A phenylalanine sits on an exposed strand of the target, a water stress and hypersensitive response domain-containing protein. The starting 63-residue minibinder pairs a short strand with its backbone and lays the first of two helices over its ring.

Target sequence: MKKMAFAAIALGLVACAPAQQQRLVYPPTVEVERIQLTSFSLPAPGRAAVAGVRLELNVDNPNPLPVRLVQLAGVLVLDGQEAGTVTVPDIRLPGQGRARQVAQLTLPVTFKTATTFLNIARGQEVSYRLDGTLTADLGPLGQPTFGPFTLTQGVWKQAPLSVF

Starting binder: DETINFFDEDGGESSRRRERKLIEFFARLLEYFEEEEEEDEPEEKRKLKERIEELEEKLRRNQ

Backbone model:
């Protein structure tokens, strides 16, 4: 069936067909500035193995008025495997401005994702996709939720632990 | 004790020691996966094992 290209086309088509989809607020956009593995933890009783990940996001507000995002919520997908959830509360955006947000993630390391995390730690490129929603607080105008859609995607490459 | 912080900016460890810790972590994790009766994806476990063995050989040759 149709892939993420429909989501990107749908955003473009909304811009090209405003007569049927009038919006008071356009959704903020999300870009990844940096993704960084910070730790690995072995399994313990009642807890799976996990990877610590620092996710640095830039969020841009195309609207003329300030927007407060109550929540950015999504699923991080690495090389086609769901790797875990991301939740970032309280993102305050100036009108036609941007904000930088840092999320500390704890992602399970399963038999399906273990090689992917090893490859990231070795400095290999891994694709990422963040799918999810943005919930805005517009005060008296309400709290619309945008999505779900692909918030952002790209390639994760970080310096390897060794250089041989 | 069960957490390995490989990516602190000022860890001070040699790259060889960090790589050995990484390989050891995933080797121990593979043993954990092989002990799980309900995890029945031998292809993914085989890929991880092959990757670990490759890295161990590479580390050995760079001694």
């Amino acid at each position: 069936m149709k892939k993420m290209a429909f989501a990107a086309i749908a955003l473009g088509l909304v811009a090209c067909a405003p007569a049927q989809q009038q919006r008071l607020v356009y959704p903020p956009t999300v870009e990844v500035e940096r993704i960084q593995l910070t730790s690995f933890s072995l399994p313990a009783p009642g807890r799976a193995a996990v990877a610590g990940v620092r996710l640095e996001l830039n969020v841009d507000n195309p609207n003329p008025l300030p927007v407060r995002l109550v929540q950015l919520a999504g699923v991080l997908v690495l090389d086609g495997q769901e790797a875990g959830t991301v939740t970032v509360p309280d993102i305050r955006l100036p009108g036609q401005g941007r904000a930088r947000q840092v999320a500390q993630l704890t992602l399970p390391v399963t038999f399906k994702t273990a090689t992917t995390f090893l490859n990231i730690a070795r400095g290999q490129e891994v694709s990422y996709r963040l799918d999810g929603t943005l919930t805005a607080d517009l005060g008296p105008l309400g709290q619309p939720t945008f999505g779900p859609f692909t918030l952002t995607q790209g390639v994760w490459k970080q310096a390897p632990l060794s250089v041989f | 004790d069960e957490t390995i912080n490989f990516f602190d900016e000022d860890g001070g460890e040699s790259s060889r020691r960090r790589e050995r810790k990484l390989i050891e972590f995933f080797a121990r994790l593979l043993e954990y996966f092989e002990e799980e009766e309900e995890e029945d994806e031998p292809e993914e476990k085989r890929k991880l094992k092959e990757r670990i063995e490759e890295l161990e050989e590479k580390l050995r040759r760079n001694q």

Every structure and outcome here is a computed view of the interface, not a laboratory measurement. Substitutions are always made in the best binder so far, called the working design.

## Design 1: Three arginines

The variant with Arg18 to Gly, Arg28 to Asn and Arg51 to Asn is predicted to bind about as well as the start. All are helix positions. Gly18 loses a hydrogen bond to the backbone of target Leu161, Asn51 loses one to target Asn119, and Asn28 still rests against target Leu42. The arginines seem dispensable, though losses and gains could cancel. The starting design stays.

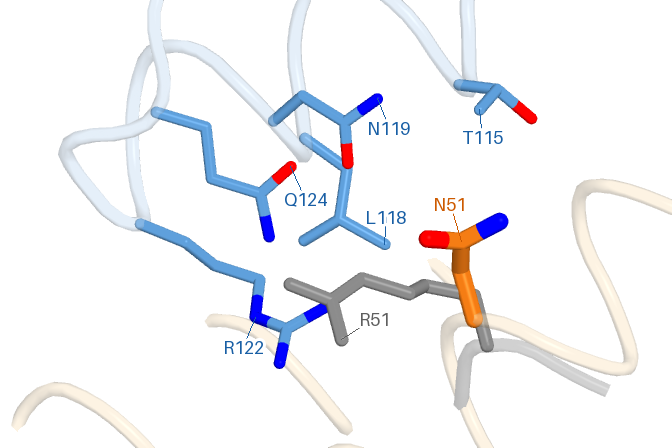
Arg51 to Asn near target Leu118, Asn119 and Arg122, with the old side chain gray, the new orange and target residues blue. Dashes in these pictures mark polar contacts in a single prediction; the text goes by what most predictions agree on, which may be fewer bonds.

## Design 2: Around the strand

With Ile4 to Leu, Phe6 to Leu and Lys58 to Ile, the binder is expected to outbind the working design. Leu4 keeps the backbone pairing with target Phe40. Just past the binder's strand, Leu6 adds packing along target Leu37 through Ser39 and a backbone hydrogen bond to Thr38. On the second helix, Ile58 removes a positive charge near target Arg122. Longer pairing or less repulsion could explain the gain, and all three carry forward.

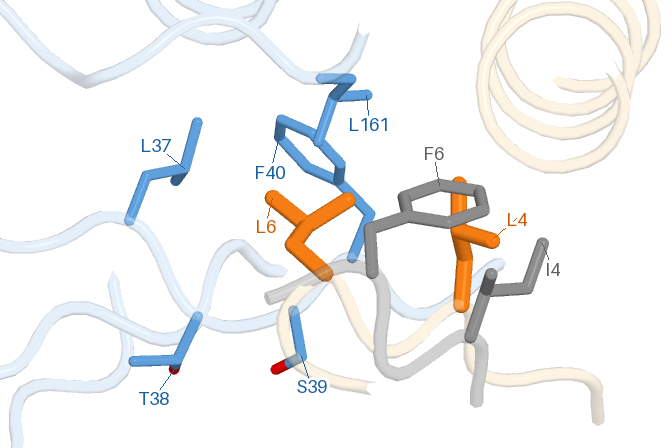
Phe6 to Leu and Ile4 to Leu beside target Leu37 through Phe40 and Leu161.

## Design 3: Between the helices

If Glu41 to Gly is introduced, predicted binding improves. The glutamate lies against target Phe111 and Lys112, whereas glycine only grazes Phe111. Contacts don't explain the gain; perhaps glycine lets the connecting loop turn more easily. Gly41 is kept.

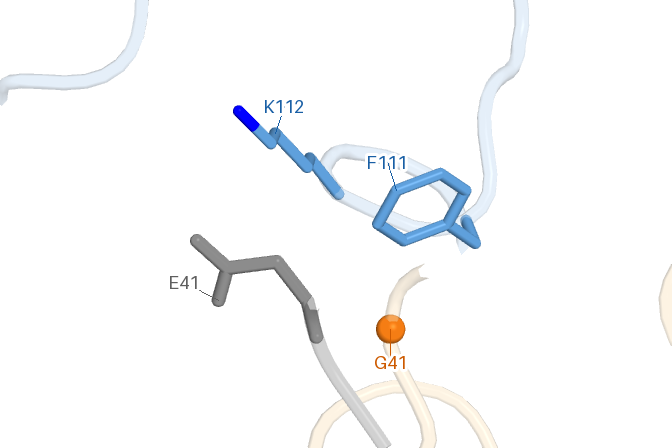
Glu41 to Gly near target Phe111 and Lys112.

## Design 4: Positions 25, 26 and 51

Combining Phe25 to Lys, Phe26 to Met and Arg51 to Tyr gives a far weaker predicted binder. In the working design, both first-helix rings meet target Phe40, with Phe26 also reaching target Ala114, Phe117 and Leu118. The variant cannot be placed reliably, so its contacts are unknown. Lost hydrophobic packing is a plausible cause, and nothing is kept.

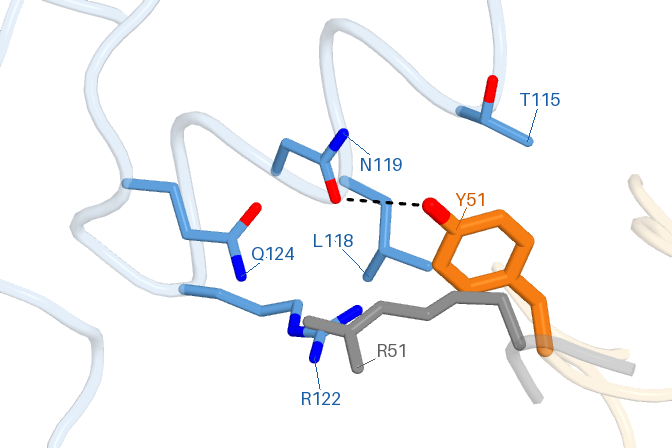
Arg51 to Tyr with target Leu118, Asn119 and Arg122.

## Design 5: Acidic side chains

With Glu19 to Leu, Glu37 to Asp and Asp40 to Glu, the binder is predicted to beat the working design. Position 19 trades a salt bridge with target Arg122 for packing against target Ser162. In the binder's loop, residue 37 still has no steady partner and residue 40 stays against target Phe111. That salt bridge appears optional, though the source of the gain is unclear. All three are adopted.

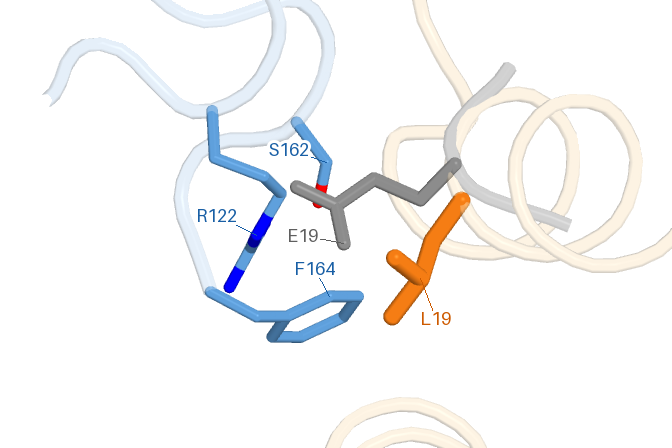
Glu19 to Leu near target Arg122, Ser162 and Phe164.

## Design 6: Resizing hydrophobic residues

If Leu6 to Ala, Leu19 to Phe and Phe26 to Val go in together, modelled binding weakens sharply. Leu6 and Phe26 both touch target Phe40 beforehand, and no trustworthy arrangement emerges afterward. Shrinking them may uncover that patch, or the bulkier Phe19 may fit poorly. The working design stands.

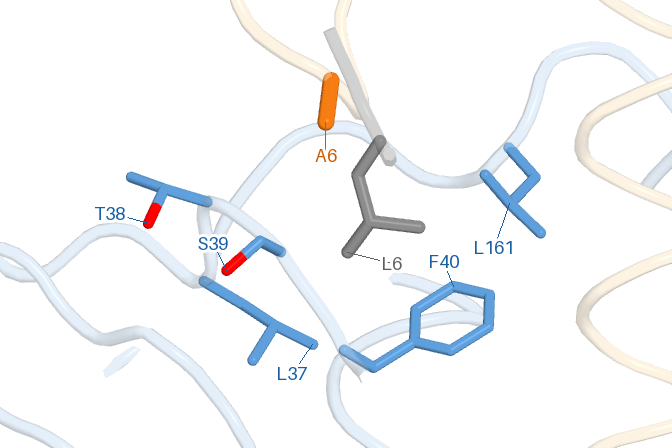
Leu6 to Ala with target Leu37, Thr38, Phe40 and Leu161.

## Design 7: A tryptophan at 18

The Arg18 to Trp variant is computed to be an equivalent binder. It gives up the hydrogen bond to the backbone of target Leu161, but its ring packs against that residue and target Ala121. Nonpolar contact may compensate for the polar one. Arg18 stays.

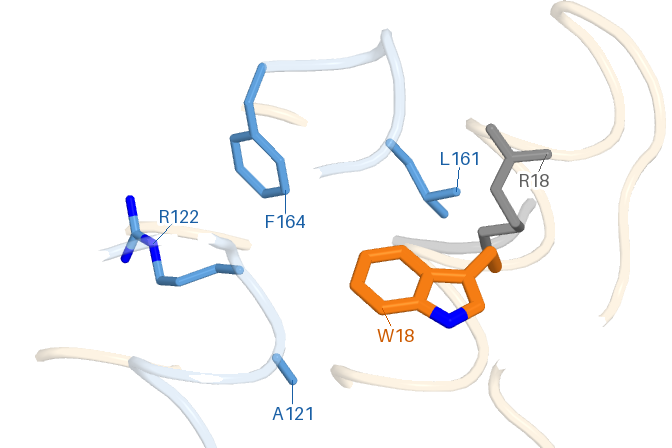
Arg18 to Trp near target Ala121 and Leu161.

## Design 8: Positions 7 and 16

With Phe7 to Leu and Arg16 to Ile, the binder is expected to bind more tightly. Leu7, in a loop, touches target Gln36 and Thr38 just as the ring did. Position 16 leaves target Phe164 and only brushes Val163, while binder Leu55 picks up the former and Asn62 the latter. The target's tail may settle better against the second helix. Both substitutions join the working design.

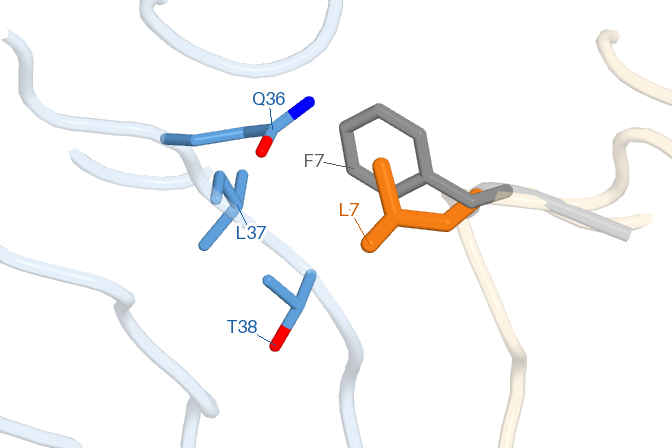
Phe7 to Leu beside target Gln36, Leu37 and Thr38.

## Design 9: Keeping the charges

If Glu9 to Asp and Arg51 to Lys are introduced, predicted binding stays about the same. Loop position 9 has no lasting target contact either way. Lys51 shifts from target Leu118 to Thr115 and drops the hydrogen bonds to target Asn119 and Gln124, suggesting they add little. Neither is kept.

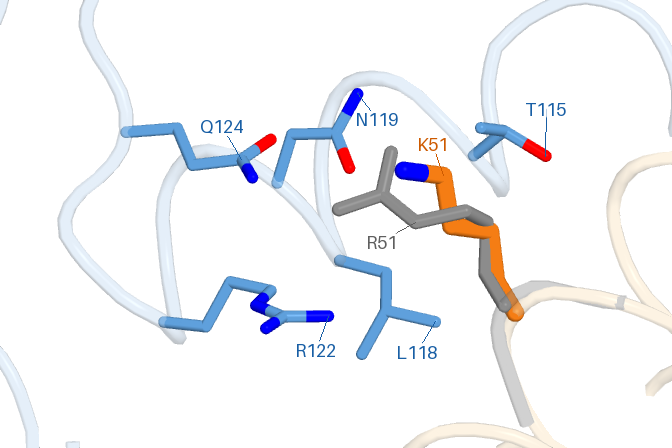
Arg51 to Lys near target Thr115, Asn119 and Gln124.

## Design 10: Two loop glutamates

The variant with Glu2 to Asp and Glu38 to Gly is predicted to match the working design. Asp2 retains the backbone hydrogen bond to target Leu42, a bond that needs no particular side chain. Binder position 38 stays off the interface. Both are set aside.

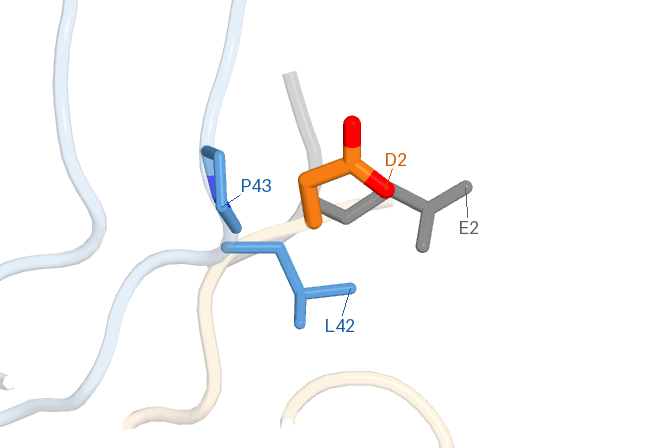
Glu2 to Asp beside target Leu42 and Pro43.

## Design 11: Positions 2 and 33

With Glu2 to Asp and Phe33 to Leu, the binder is expected to underperform the working design. Asp2 again keeps its backbone bond. Late in the first helix, Phe33 spans target Thr110, Phe111 and Ala114, but leucine reaches only Phe111. Since design 10 tolerates Asp2, the missing ring is the likelier cause, though it is not tested alone. The pair is dropped.

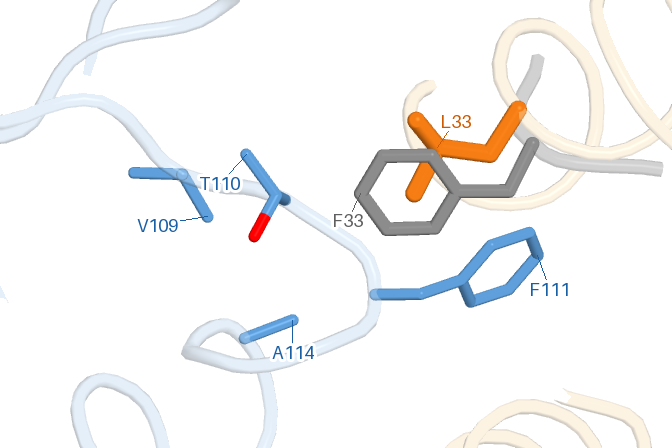
Phe33 to Leu near target Thr110, Phe111 and Ala114.

## Design 12: An isoleucine at 26

If Phe26 to Ile is introduced alone, predicted binding falls steeply. The ring bridges Phe40 on the target's strand and Ala114, Phe117 and Leu118 on its helix. Isoleucine retains only Leu118. It is hydrophobic too, but probably too short and branched to fill that space. Phe26 stays.

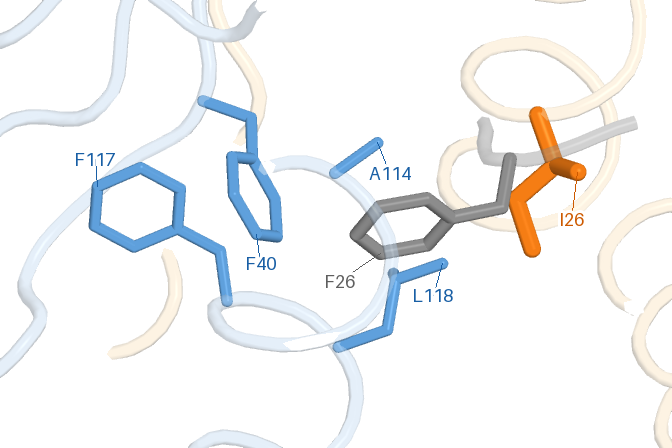
Phe26 to Ile among target Phe40, Ala114, Phe117 and Leu118.

## Design 13: Aspartates and a lysine

Combining Glu2 to Asp, Gly11 to Asp and Arg51 to Lys yields roughly equal predicted binding. Asp2 holds its backbone bond, loop position 11 finds no steady partner, and Lys51 again trades hydrogen bonds for contact with target Thr115. None is retained.

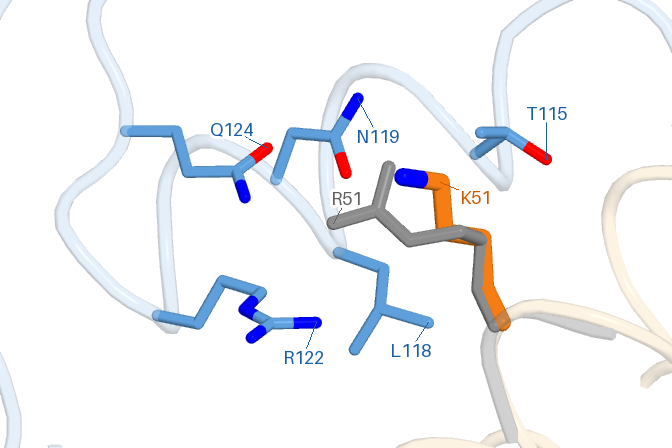
Arg51 to Lys with target Thr115, Leu118 and Asn119.

## Design 14: Three lysines

With Arg28 to Lys, Pro42 to Lys and Arg51 to Lys, the binder is expected to track the working design closely. Lys28 leans on target Leu42 as arginine does, probably through its hydrocarbon stem. Binder position 42, starting the second helix, remains clear of the target, and Lys51 keeps a positive charge near target Arg122. The working design is unchanged.

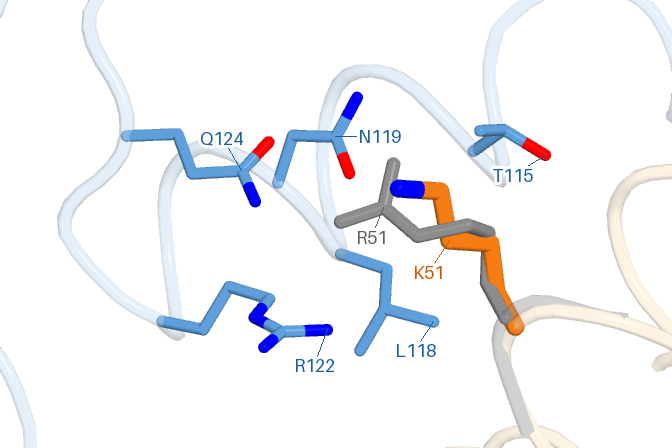
Arg51 to Lys beside target Thr115 and Arg122.

## Design 15: Positions 32 and 33

If Tyr32 to Met and Phe33 to Gln are introduced, computed binding becomes much weaker. Met32 keeps target Pro43 and adds Ala44, while Gln33 keeps target Phe111 but loses Thr110 and Ala114. This echoes Leu33, and a polar amide may suit the patch even less, although Met32 could contribute. Both are discarded.

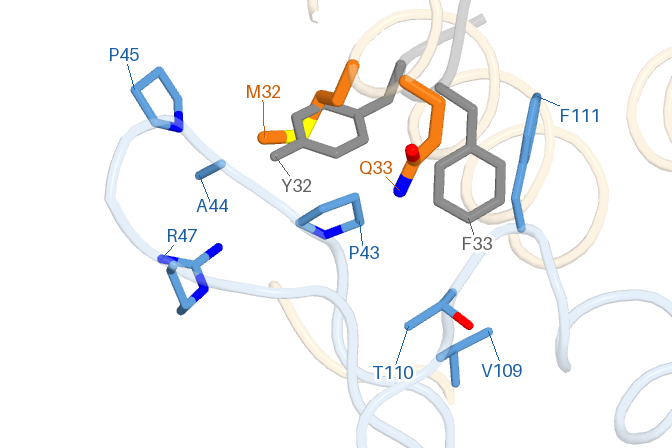
Phe33 to Gln and Tyr32 to Met near target Pro43, Ala44, Thr110 and Phe111.

## Design 16: Positions 5 and 25

The variant with Asn5 to Asp and Phe25 to Val is predicted to be a far weaker binder. Strand position 5 only skims target Thr38 and Ser39 in either form. Val25 keeps target Phe40 and Leu42 but loses Ser41, and binder Ser15, Arg18 and Leu22 lose contacts too. The smaller side chain may let the helix shift, though the new charge cannot be ruled out. Neither carries forward.

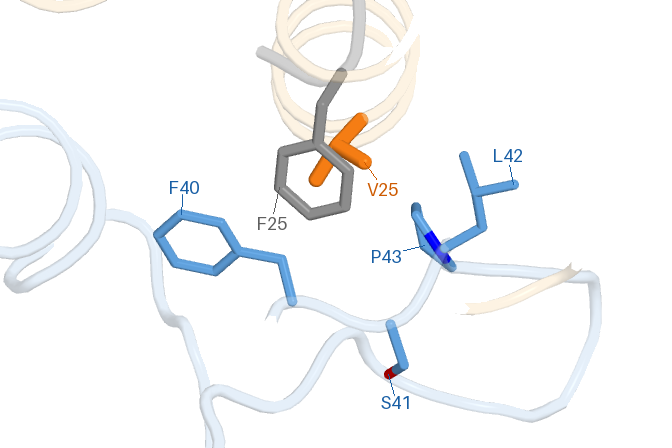
Phe25 to Val beside target Phe40, Ser41 and Leu42.

## What this target wants

Design 8 is the overall best, with a confidently modelled interface and far stronger predicted binding than the start. It accumulates Leu4, Leu6, Leu7, Ile16, Leu19, Asp37, Glu40, Gly41 and Ile58.

Final binder: DETLNLLDEDGGESSIRRLRKLIEFFARLLEYFEEEDEEEGPEEKRKLKERIEELEEILRRNQ

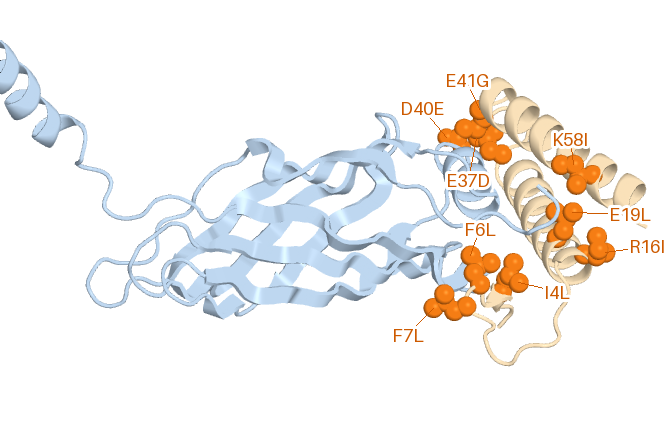
The final complex, with the target pale blue, the binder pale orange and side chains that differ from the start as orange spheres.

The predictions favor a binder whose positions 2, 4 and 6 pair with the backbone of target Leu42, Phe40 and Thr38. Leucines at binder positions 4, 6 and 7 suit this edge, and nonpolar residues at 16, 19 and 58 suit the region near the target's tail, though each arrives alongside other changes. Glycine at binder position 41 helps by itself, while 18, 28 and 51 accept varied side chains.

The binder's first helix appears to carry the hydrophobic core of the interface: Phe26 between the target's strand and helix, Phe25 over target Phe40 through Leu42, and Phe33 against target Phe111 and Ala114. The evidence is direct for Phe26 and comes from combined substitutions for the others. At all three, the predictions favor keeping the aromatic ring and avoiding smaller aliphatic or polar replacements.